Target, an iron-containing alcohol dehydrogenase from Eubacteriales: MKQALNLPKKIYFKTGSAPVALRELSDIYHCNRALLITDPKLYLAGVAAPVVDQLRHQGIRVAEYFTIGETVSYEDLRGALPKLNEFQPDVILGVGGENALSAAKALLALYVDSELDLTAAADDSHLIPACDKAKLVLIAADCTSGAQTSPFAVLKDDEGEIRVLKSIYLLPELSITDADFTQWLTAEGIKNGALKVLSFAVRTYLDPNCTEFTNGLLVDAISLLLKDTKAAMHGNPAAREHLHNAAALVGAACGSVLDTVTTDLPNFPTNEERPTGDNDIRCANLAEQLGFHDCRAFLANCDALAML

Starting design, a 75-residue minibinder: MDEELRDFLKDRDNPEEVLRKLEKAKADYRAGKIDIVELAERYLKIFYDTGPGAEAIEVAVRQFQRFLREFAAEN

Predicted structure:
Amino acid sequence: MKQALNLPKKIYFKTGSAPVALRELSDIYHCNRALLITDPKLYLAGVAAPVVDQLRHQGIRVAEYFTIGETVSYEDLRGALPKLNEFQPDVILGVGGENALSAAKALLALYVDSELDLTAAADDSHLIPACDKAKLVLIAADCTSGAQTSPFAVLKDDEGEIRVLKSIYLLPELSITDADFTQWLTAEGIKNGALKVLSFAVRTYLDPNCTEFTNGLLVDAISLLLKDTKAAMHGNPAAREHLHNAAALVGAACGSVLDTVTTDLPNFPTNEERPTGDNDIRCANLAEQLGFHDCRAFLANCDALAML
Amino acid sequence: MDEELRDFLKDRDNPEEVLRKLEKAKADYRAGKIDIVELAERYLKIFYDTGPGAEAIEVAVRQFQRFLREFAAEN
Repeated sequence: MKQALNLPKKIYFKTGSAPVALRELSDIYHCNRALLITDPKLYLAGVAAPVVDQLRHQGIRVAEYFTIGETVSYEDLRGALPKLNEFQPDVILGVGGENALSAAKALLALYVDSELDLTAAADDSHLIPACDKAKLVLIAADCTSGAQTSPFAVLKDDEGEIRVLKSIYLLPELSITDADFTQWLTAEGIKNGALKVLSFAVRTYLDPNCTEFTNGLLVDAISLLLKDTKAAMHGNPAAREHLHNAAALVGAACGSVLDTVTTDLPNFPTNEERPTGDNDIRCANLAEQLGFHDCRAFLANCDALAML
Repeated sequence: MDEELRDFLKDRDNPEEVLRKLEKAKADYRAGKIDIVELAERYLKIFYDTGPGAEAIEVAVRQFQRFLREFAAEN
């Protein structure tokens, strides 16, 4: 992992790209059965309906599962197994935020081994199997995590503890970042997502495993977040697309740098708290690459974004 | 109150409060004070707070869809 850059096989981006990407399922992969995983809020809001309709018009049978909490739990996943095993999909399609995308990834693994100990797998990624029964396709419907491009799945165990899977086998065949799926987000949701991705991107860049193969993705993502969050909150379509892409860039970079992700928003370095040692040098390099005079100037811009 | 809602509430604390919250959410939606996303969020929260788990989500979804069908028939 740390000596390789592992990405989704293909990343679709740009507003309107989802209908184009979904045609690959019939035209290239010749898929017949898609299990669509979403969450109940997005299901009720109709966010997944255009995907279901298009796949059915392409001659693909679609089954749906949406009975998942805001953080997908082991219980939620167990509840999906009867449908998964009866329907026998050749595509598992996640549509949504971190919970729905993590559920799709975890169900892919459970489809291969229904007895997989997910807690043990979170501690030992070698337990996570490759799947040759189904393609994984991920459509991101928010800008909060980059789960559509990352090898991470964030789960909640039966005791309520967060367990994070990481594997190259959880990377999708098709990753779709189409801002048409973000129309349901509020201005506050956009701001909170941008702060979460910014914090994640900075943490990833400051990690000593960050290399030139990931630096550019992170620098560009941070630049987009600082520049475009306010306009995206006010409905600017280009800015919304930029923020959606920024999350995808961070998700793509983080798997080669980090061993895990946190669900908590970490305390972001502020102008009042300076990094020391190795982190100070790396923060200064980040600031320079972003065009700031120094780390203090960069952190002041991050603080200004938080105050929007 | 339909049979599904009655069955979900029969062993719960304070079912009158659940019904009150549901009626307020529906009234707010009819009045245009909240949109369909906010209504969905309220339904999911009301049922999940009452009895967490897959049953709560499934009941919330069916009750929400029932309301939307009724609302469409009124308009």

The site comprises a helical stretch of the target (Pro40, Lys41, Tyr43, Leu44, Ala45), the strand residue Tyr65, the loop from Phe66 to Glu70, the helical residues Glu75, Asp76 and Gly79, and Trp184 in another loop. On helix 3 of the starting binder, Val37 rests against target Trp184, Ala40 against target Leu44, and Leu44 against target Pro40 and Lys41, while Glu41 forms a salt bridge with that lysine. On helix 4, Ile57 meets target Pro40 and Thr67, Val61 meets target Tyr43, Leu44 and Phe66, and Phe64 covers target Leu44. All structures and binding effects here are computed, and experiments might show something different.

The first variant combines I36H, A54N and V61L, and is predicted to bind far worse than the starting design. Binder Ile36 and Ala54 only graze the target, whereas Val61 sits among hydrophobic side chains. The variant cannot be placed reliably; leucine may crowd that patch, although the other replacements could contribute.

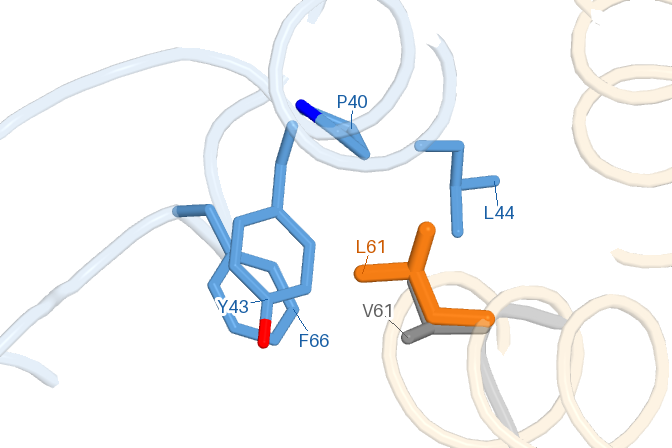
V61L, laid onto the earlier pose near target Pro40, Tyr43, Leu44 and Phe66, with the old side chain gray, the new one orange and target residues blue. In every panel, a dashed line is a polar contact in that particular model; only those that persist from model to model count as bonds in the text.

With A40S alone, the modelled interaction gets much weaker. The methyl group of binder Ala40 lies against target Leu44, and adding a hydroxyl leaves no dependable binding mode. A likely reason is the cost of burying a polar group against leucine, whose side chain offers no hydrogen bond.

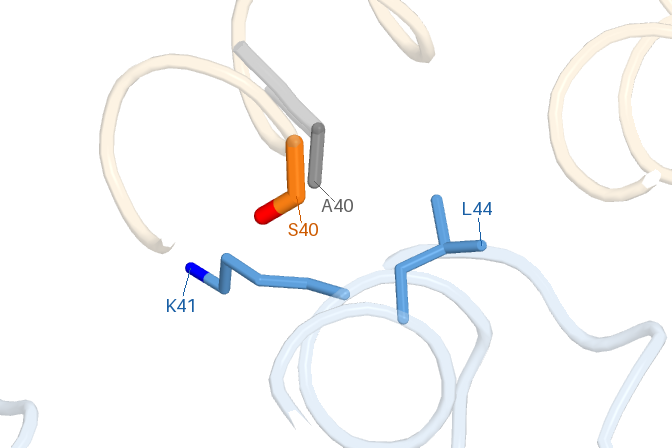
A40S beside target Lys41 and Leu44.

Together, A40Q, A54Y, E58Q and V61Q are expected to reduce affinity sharply. Binder Ala40 and Val61, both in contact with target Leu44, become larger and polar, and no convincing complex results. Glutamine probably suits this surface poorly, but its effect cannot be separated from the replacements near target Thr67.

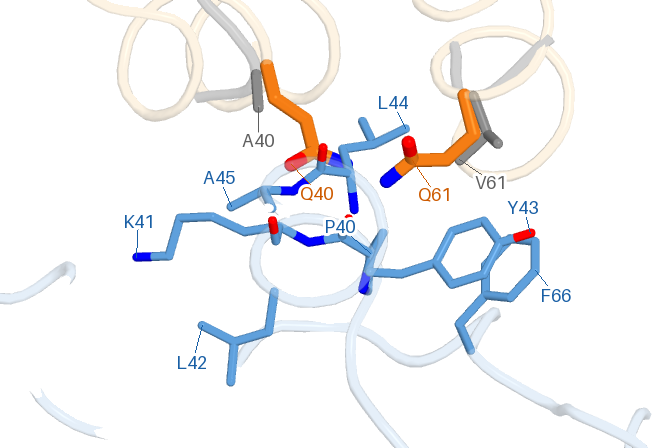
V61Q and A40Q, laid onto the earlier pose near target Pro40 to Ala45 and Phe66.

A variant carrying Y48E and A54R outperforms the starting design in silico and becomes the parent for further replacements. Binder position 48 has no lasting target contact in either form. On helix 4, where Ala54 merely brushes target Thr67, Arg54 hydrogen-bonds to target Tyr65 and the Thr67 backbone, lies against Thr67 and Glu75, and forms a salt bridge with Asp76. Its reach and hydrogen-bond donors plausibly explain the gain, though it is not tested alone.

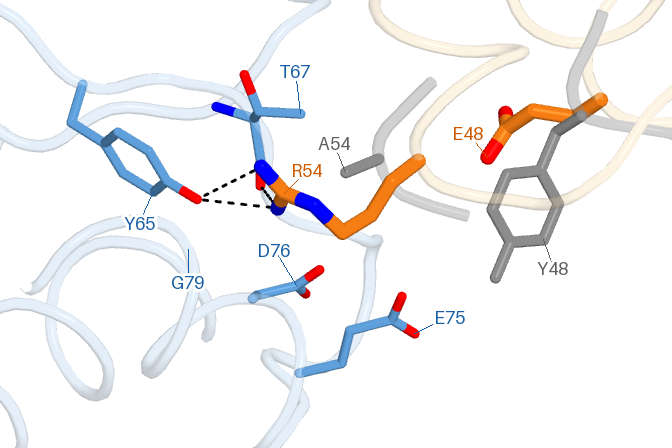
A54R and Y48E, with target Tyr65, Thr67, Glu75 and Asp76.

Introducing I57Q and V61I is predicted to diminish binding greatly. In the parent, Ile57 covers target Pro40 and Thr67, and Val61 fits against target Tyr43, Leu44 and Phe66; the variant's placement is uncertain. Lost hydrophobic surface at 57, extra bulk at 61, or both could be responsible.

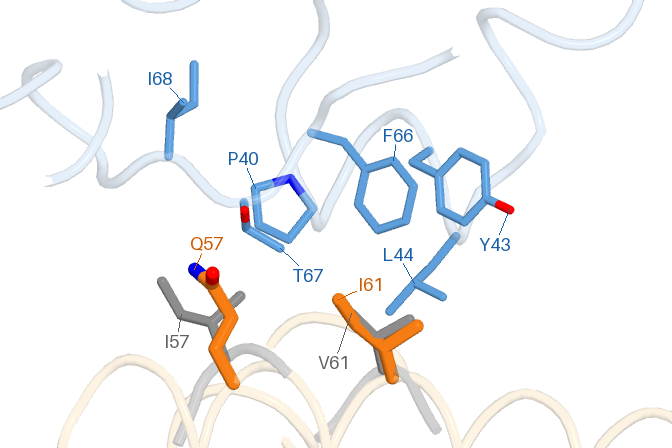
V61I and I57Q near target Pro40, Tyr43, Leu44, Phe66 and Thr67.

The combination R6K, D11N, R54D and E58D underperforms badly in silico and yields no well-defined complex. Binder Arg6 and Asp11 make no steady target contact, and Glu58 only skims target Thr67. Aspartate at 54 cannot donate arginine's hydrogen bonds and may be repelled by target Glu75 and Asp76, making it a plausible contributor.

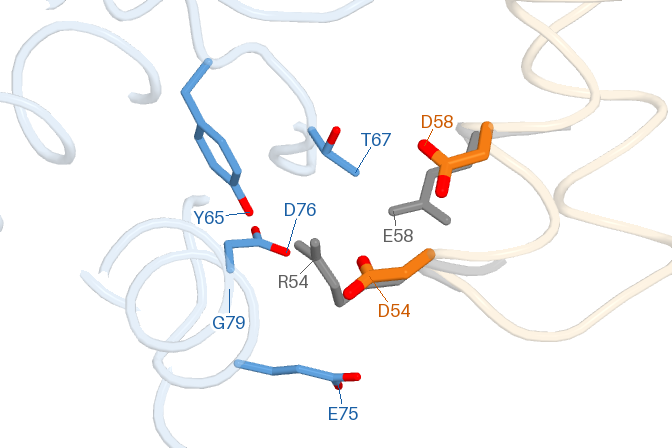
R54D and E58D near target Tyr65, Thr67, Glu75 and Asp76.

The replacements E4D, E41D and D49E are expected to enhance affinity, and all three are carried forward. Binder positions 4 and 49 stay off the interface, while Asp41 keeps the packing and salt bridge that glutamate makes with target Lys41. A shorter side chain might lose less freedom on pairing, but the unchanged contacts do not explain the gain.

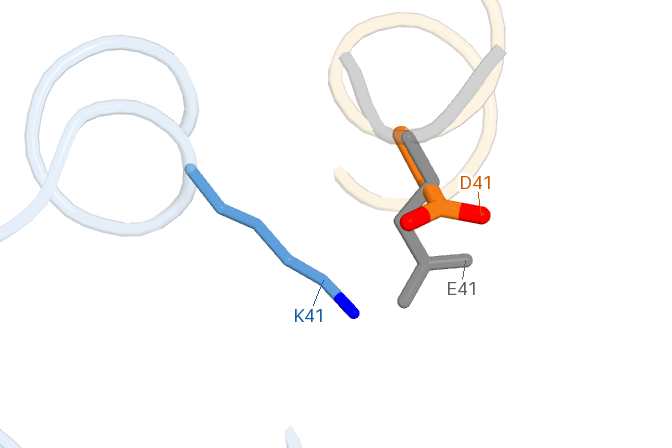
E41D beside target Lys41.

With D4E, I36V, D41E and E58L, the design is predicted to bind worse than the parent. Binder Leu58 gains packing against target Phe66 and Thr67, but Val36 loses isoleucine's light touch on target Leu44 and Ala45, and Arg54 no longer lies against target Glu75. The salt bridge at 41 persists. Either the lost contacts or the reversal of two earlier replacements may outweigh the new packing.

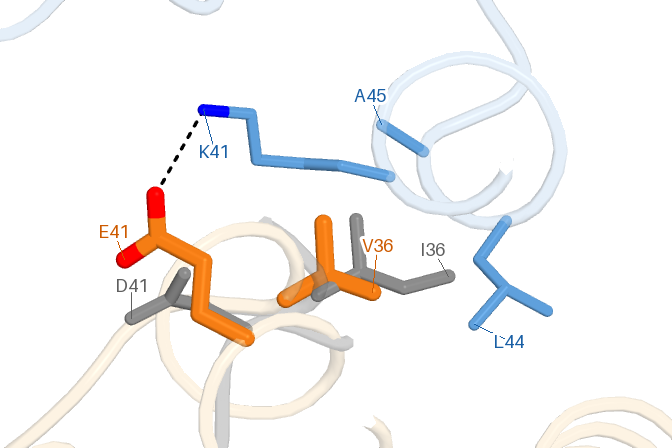
D41E and I36V near target Lys41, Leu44 and Ala45.

I46T alone leaves predicted binding about the same, and the parent is retained. Neither side chain at this helix 3 position engages the target. Binder Arg54 loses its salt bridge with target Asp76, which suggests that this charge pair contributes little.

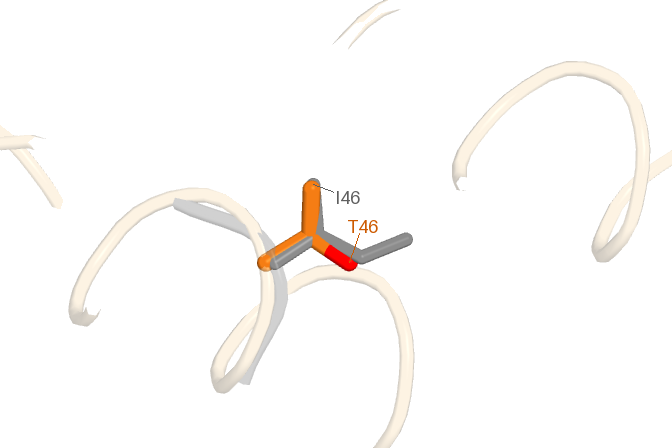
I46T, with no target residue close enough to draw.

When I36M is paired with E58N, the modelled interaction gets far weaker. Binder Met36 settles against target Ala45, which isoleucine only grazes along with target Leu44, and Asn58 brushes target Thr67 as glutamate does. These small differences do not account for so large a loss.

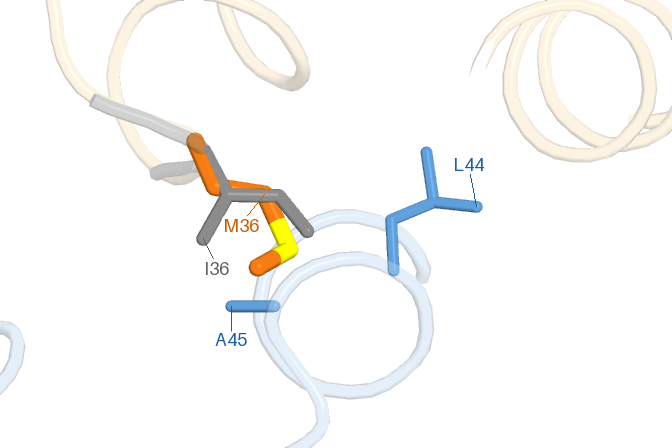
I36M beside target Leu44 and Ala45.

The single replacement L68K is predicted to boost binding and passes into the parent. On helix 4, Leu68 has no persistent target contact, whereas Lys68 lightly touches target Leu44. The gain belongs to this replacement, but so faint a contact hardly explains it; lysine may simply suit the rim of the interface better.

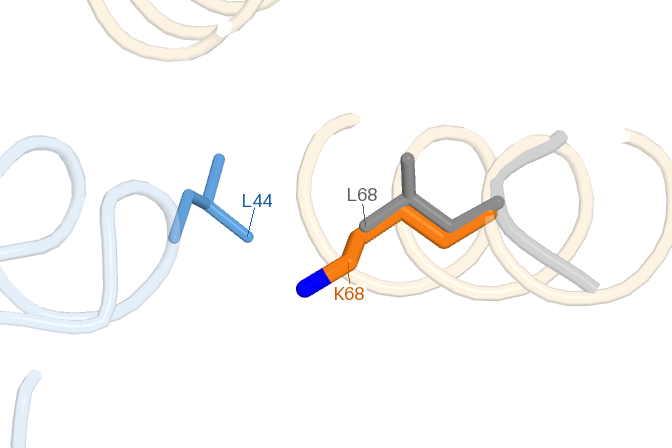
L68K beside target Leu44.

R54K together with V61S is expected to reduce affinity. Binder Lys54 keeps the positive charge but loses arginine's hydrogen bonds and salt bridge, only skimming target Tyr65, Thr67 and Gly79. Binder Ser61 retains contact with target Phe66 but gives up Tyr43 and Leu44. Polar and hydrophobic contacts recede together, so either replacement could be at fault.

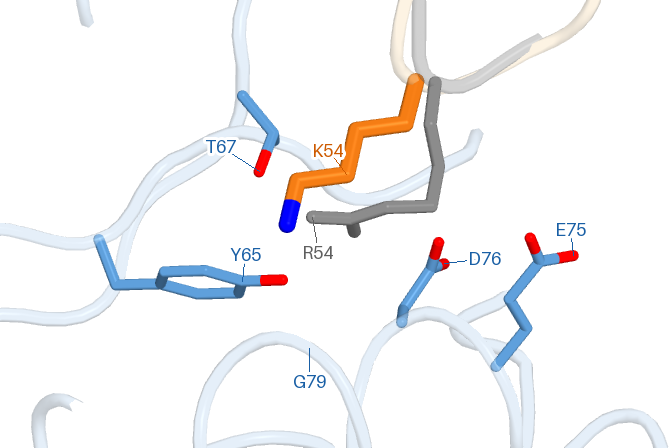
R54K near target Tyr65, Thr67, Glu75, Asp76 and Gly79.

A variant with D41Q and V61M is predicted to bind much worse, and has no reliable position on the target. Glutamine lacks the charge with which binder Asp41 pairs with target Lys41, and methionine may be too long for the space that Val61 occupies.

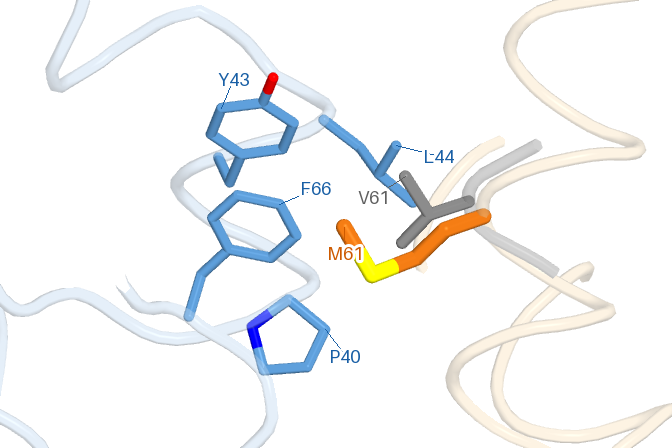
V61M near target Pro40, Tyr43, Leu44 and Phe66.

Combining D41F, I57L, E58R and F64S is predicted to diminish binding severely. In the parent, these positions contact target Lys41, Pro40, Thr67 and Leu44. The variant removes a salt-bridging acid, reshapes a hydrophobic side chain, reverses a charge and deletes an aromatic ring. With no trustworthy complex, the loss cannot be apportioned.

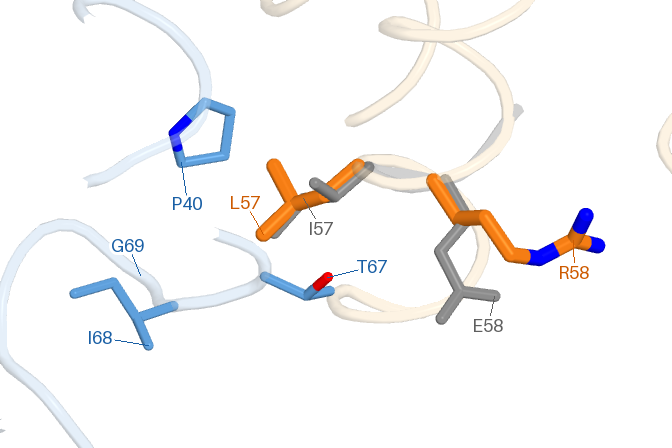
I57L and E58R near target Pro40, Thr67, Ile68 and Gly69.

The pair V61F and F64I underperforms the parent by a wide margin in silico. Both new side chains keep their predecessors' partners, but contacts elsewhere shift. Binder Ala40 trades target Leu44 for Lys41, binder Leu44 loses both of those target residues, and Arg54 adds a hydrogen bond to target Thr67. The bulky ring at 61 may unseat helix 3, although F64I could share the blame.

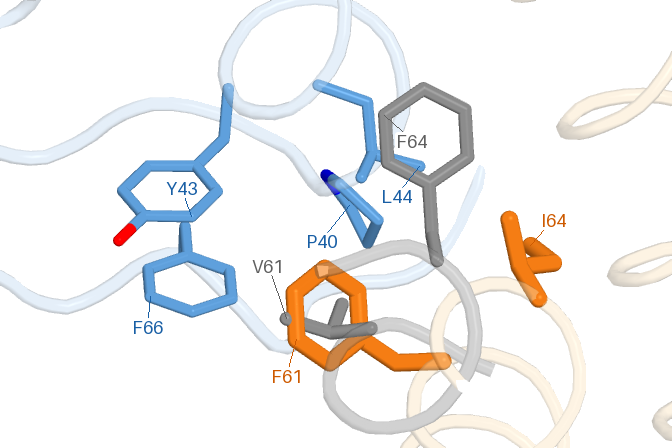
V61F and F64I near target Pro40, Tyr43, Leu44 and Phe66.

With D13P, Y43F, I46T and R54Q, the modelled interaction gets stronger, and all four are kept. Binder positions 13, 43 and 46 make no sustained target contact. Gln54 preserves the hydrogen bonds to target Tyr65 and the Thr67 backbone while releasing Glu75 and Asp76, again suggesting that the salt bridge is dispensable. Binder Ile36 and Val37 gain packing against target Ala45 and Lys41, respectively, and Val61 loses target Tyr43. No single replacement can be credited.

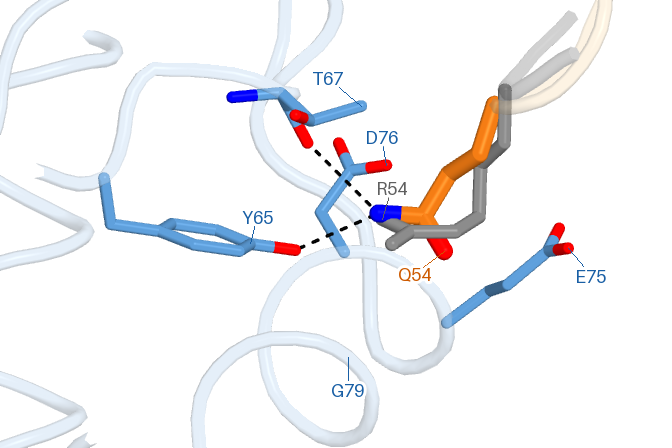
R54Q near target Tyr65, Thr67, Glu75 and Asp76.

This variant is the best overall, with a confidently modelled interface and far better predicted binding than the starting design. It carries E4D, D13P, E41D, Y43F, I46T, Y48E, D49E, A54Q and L68K.

Final design: MDEDLRDFLKDRPNPEEVLRKLEKAKADYRAGKIDIVELADRFLKTFEETGPGQEAIEVAVRQFQRFKREFAAEN

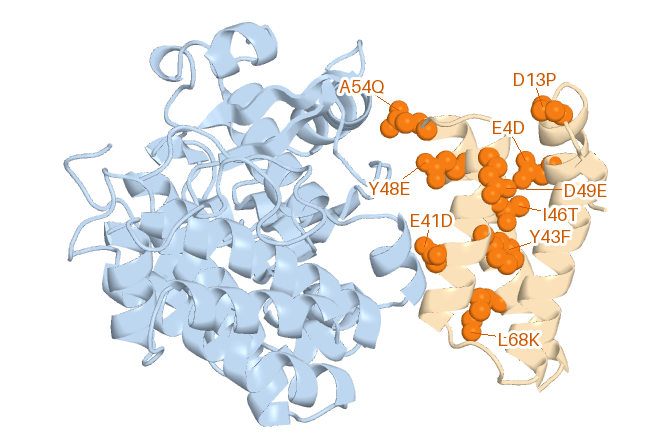
The final complex, with the target pale blue, the binder pale orange and side chains that differ from the start as orange spheres.

The predictions favor a closely fitted hydrophobic face, formed by binder Ile36, Val37, Ala40, Leu44, Ile57, Val61 and Phe64, over target Pro40, Leu44, Ala45, Phe66 and Trp184. Binder position 40 appears to need a small nonpolar side chain, since even serine is strongly disfavored. Valine is the safest choice at 61: every variant replacing it fares worse, though always with other replacements present.

Around this face, the predictions favor an acid at binder position 41, aspartate in the best design, to pair with target Lys41. At 54 they favor glutamine or arginine, which can hydrogen-bond to target Tyr65 and the Thr67 backbone; a positive charge seems unnecessary. They argue against polar side chains in the hydrophobic face, added bulk at 61 and aspartate at 54, mostly on the evidence of combined replacements.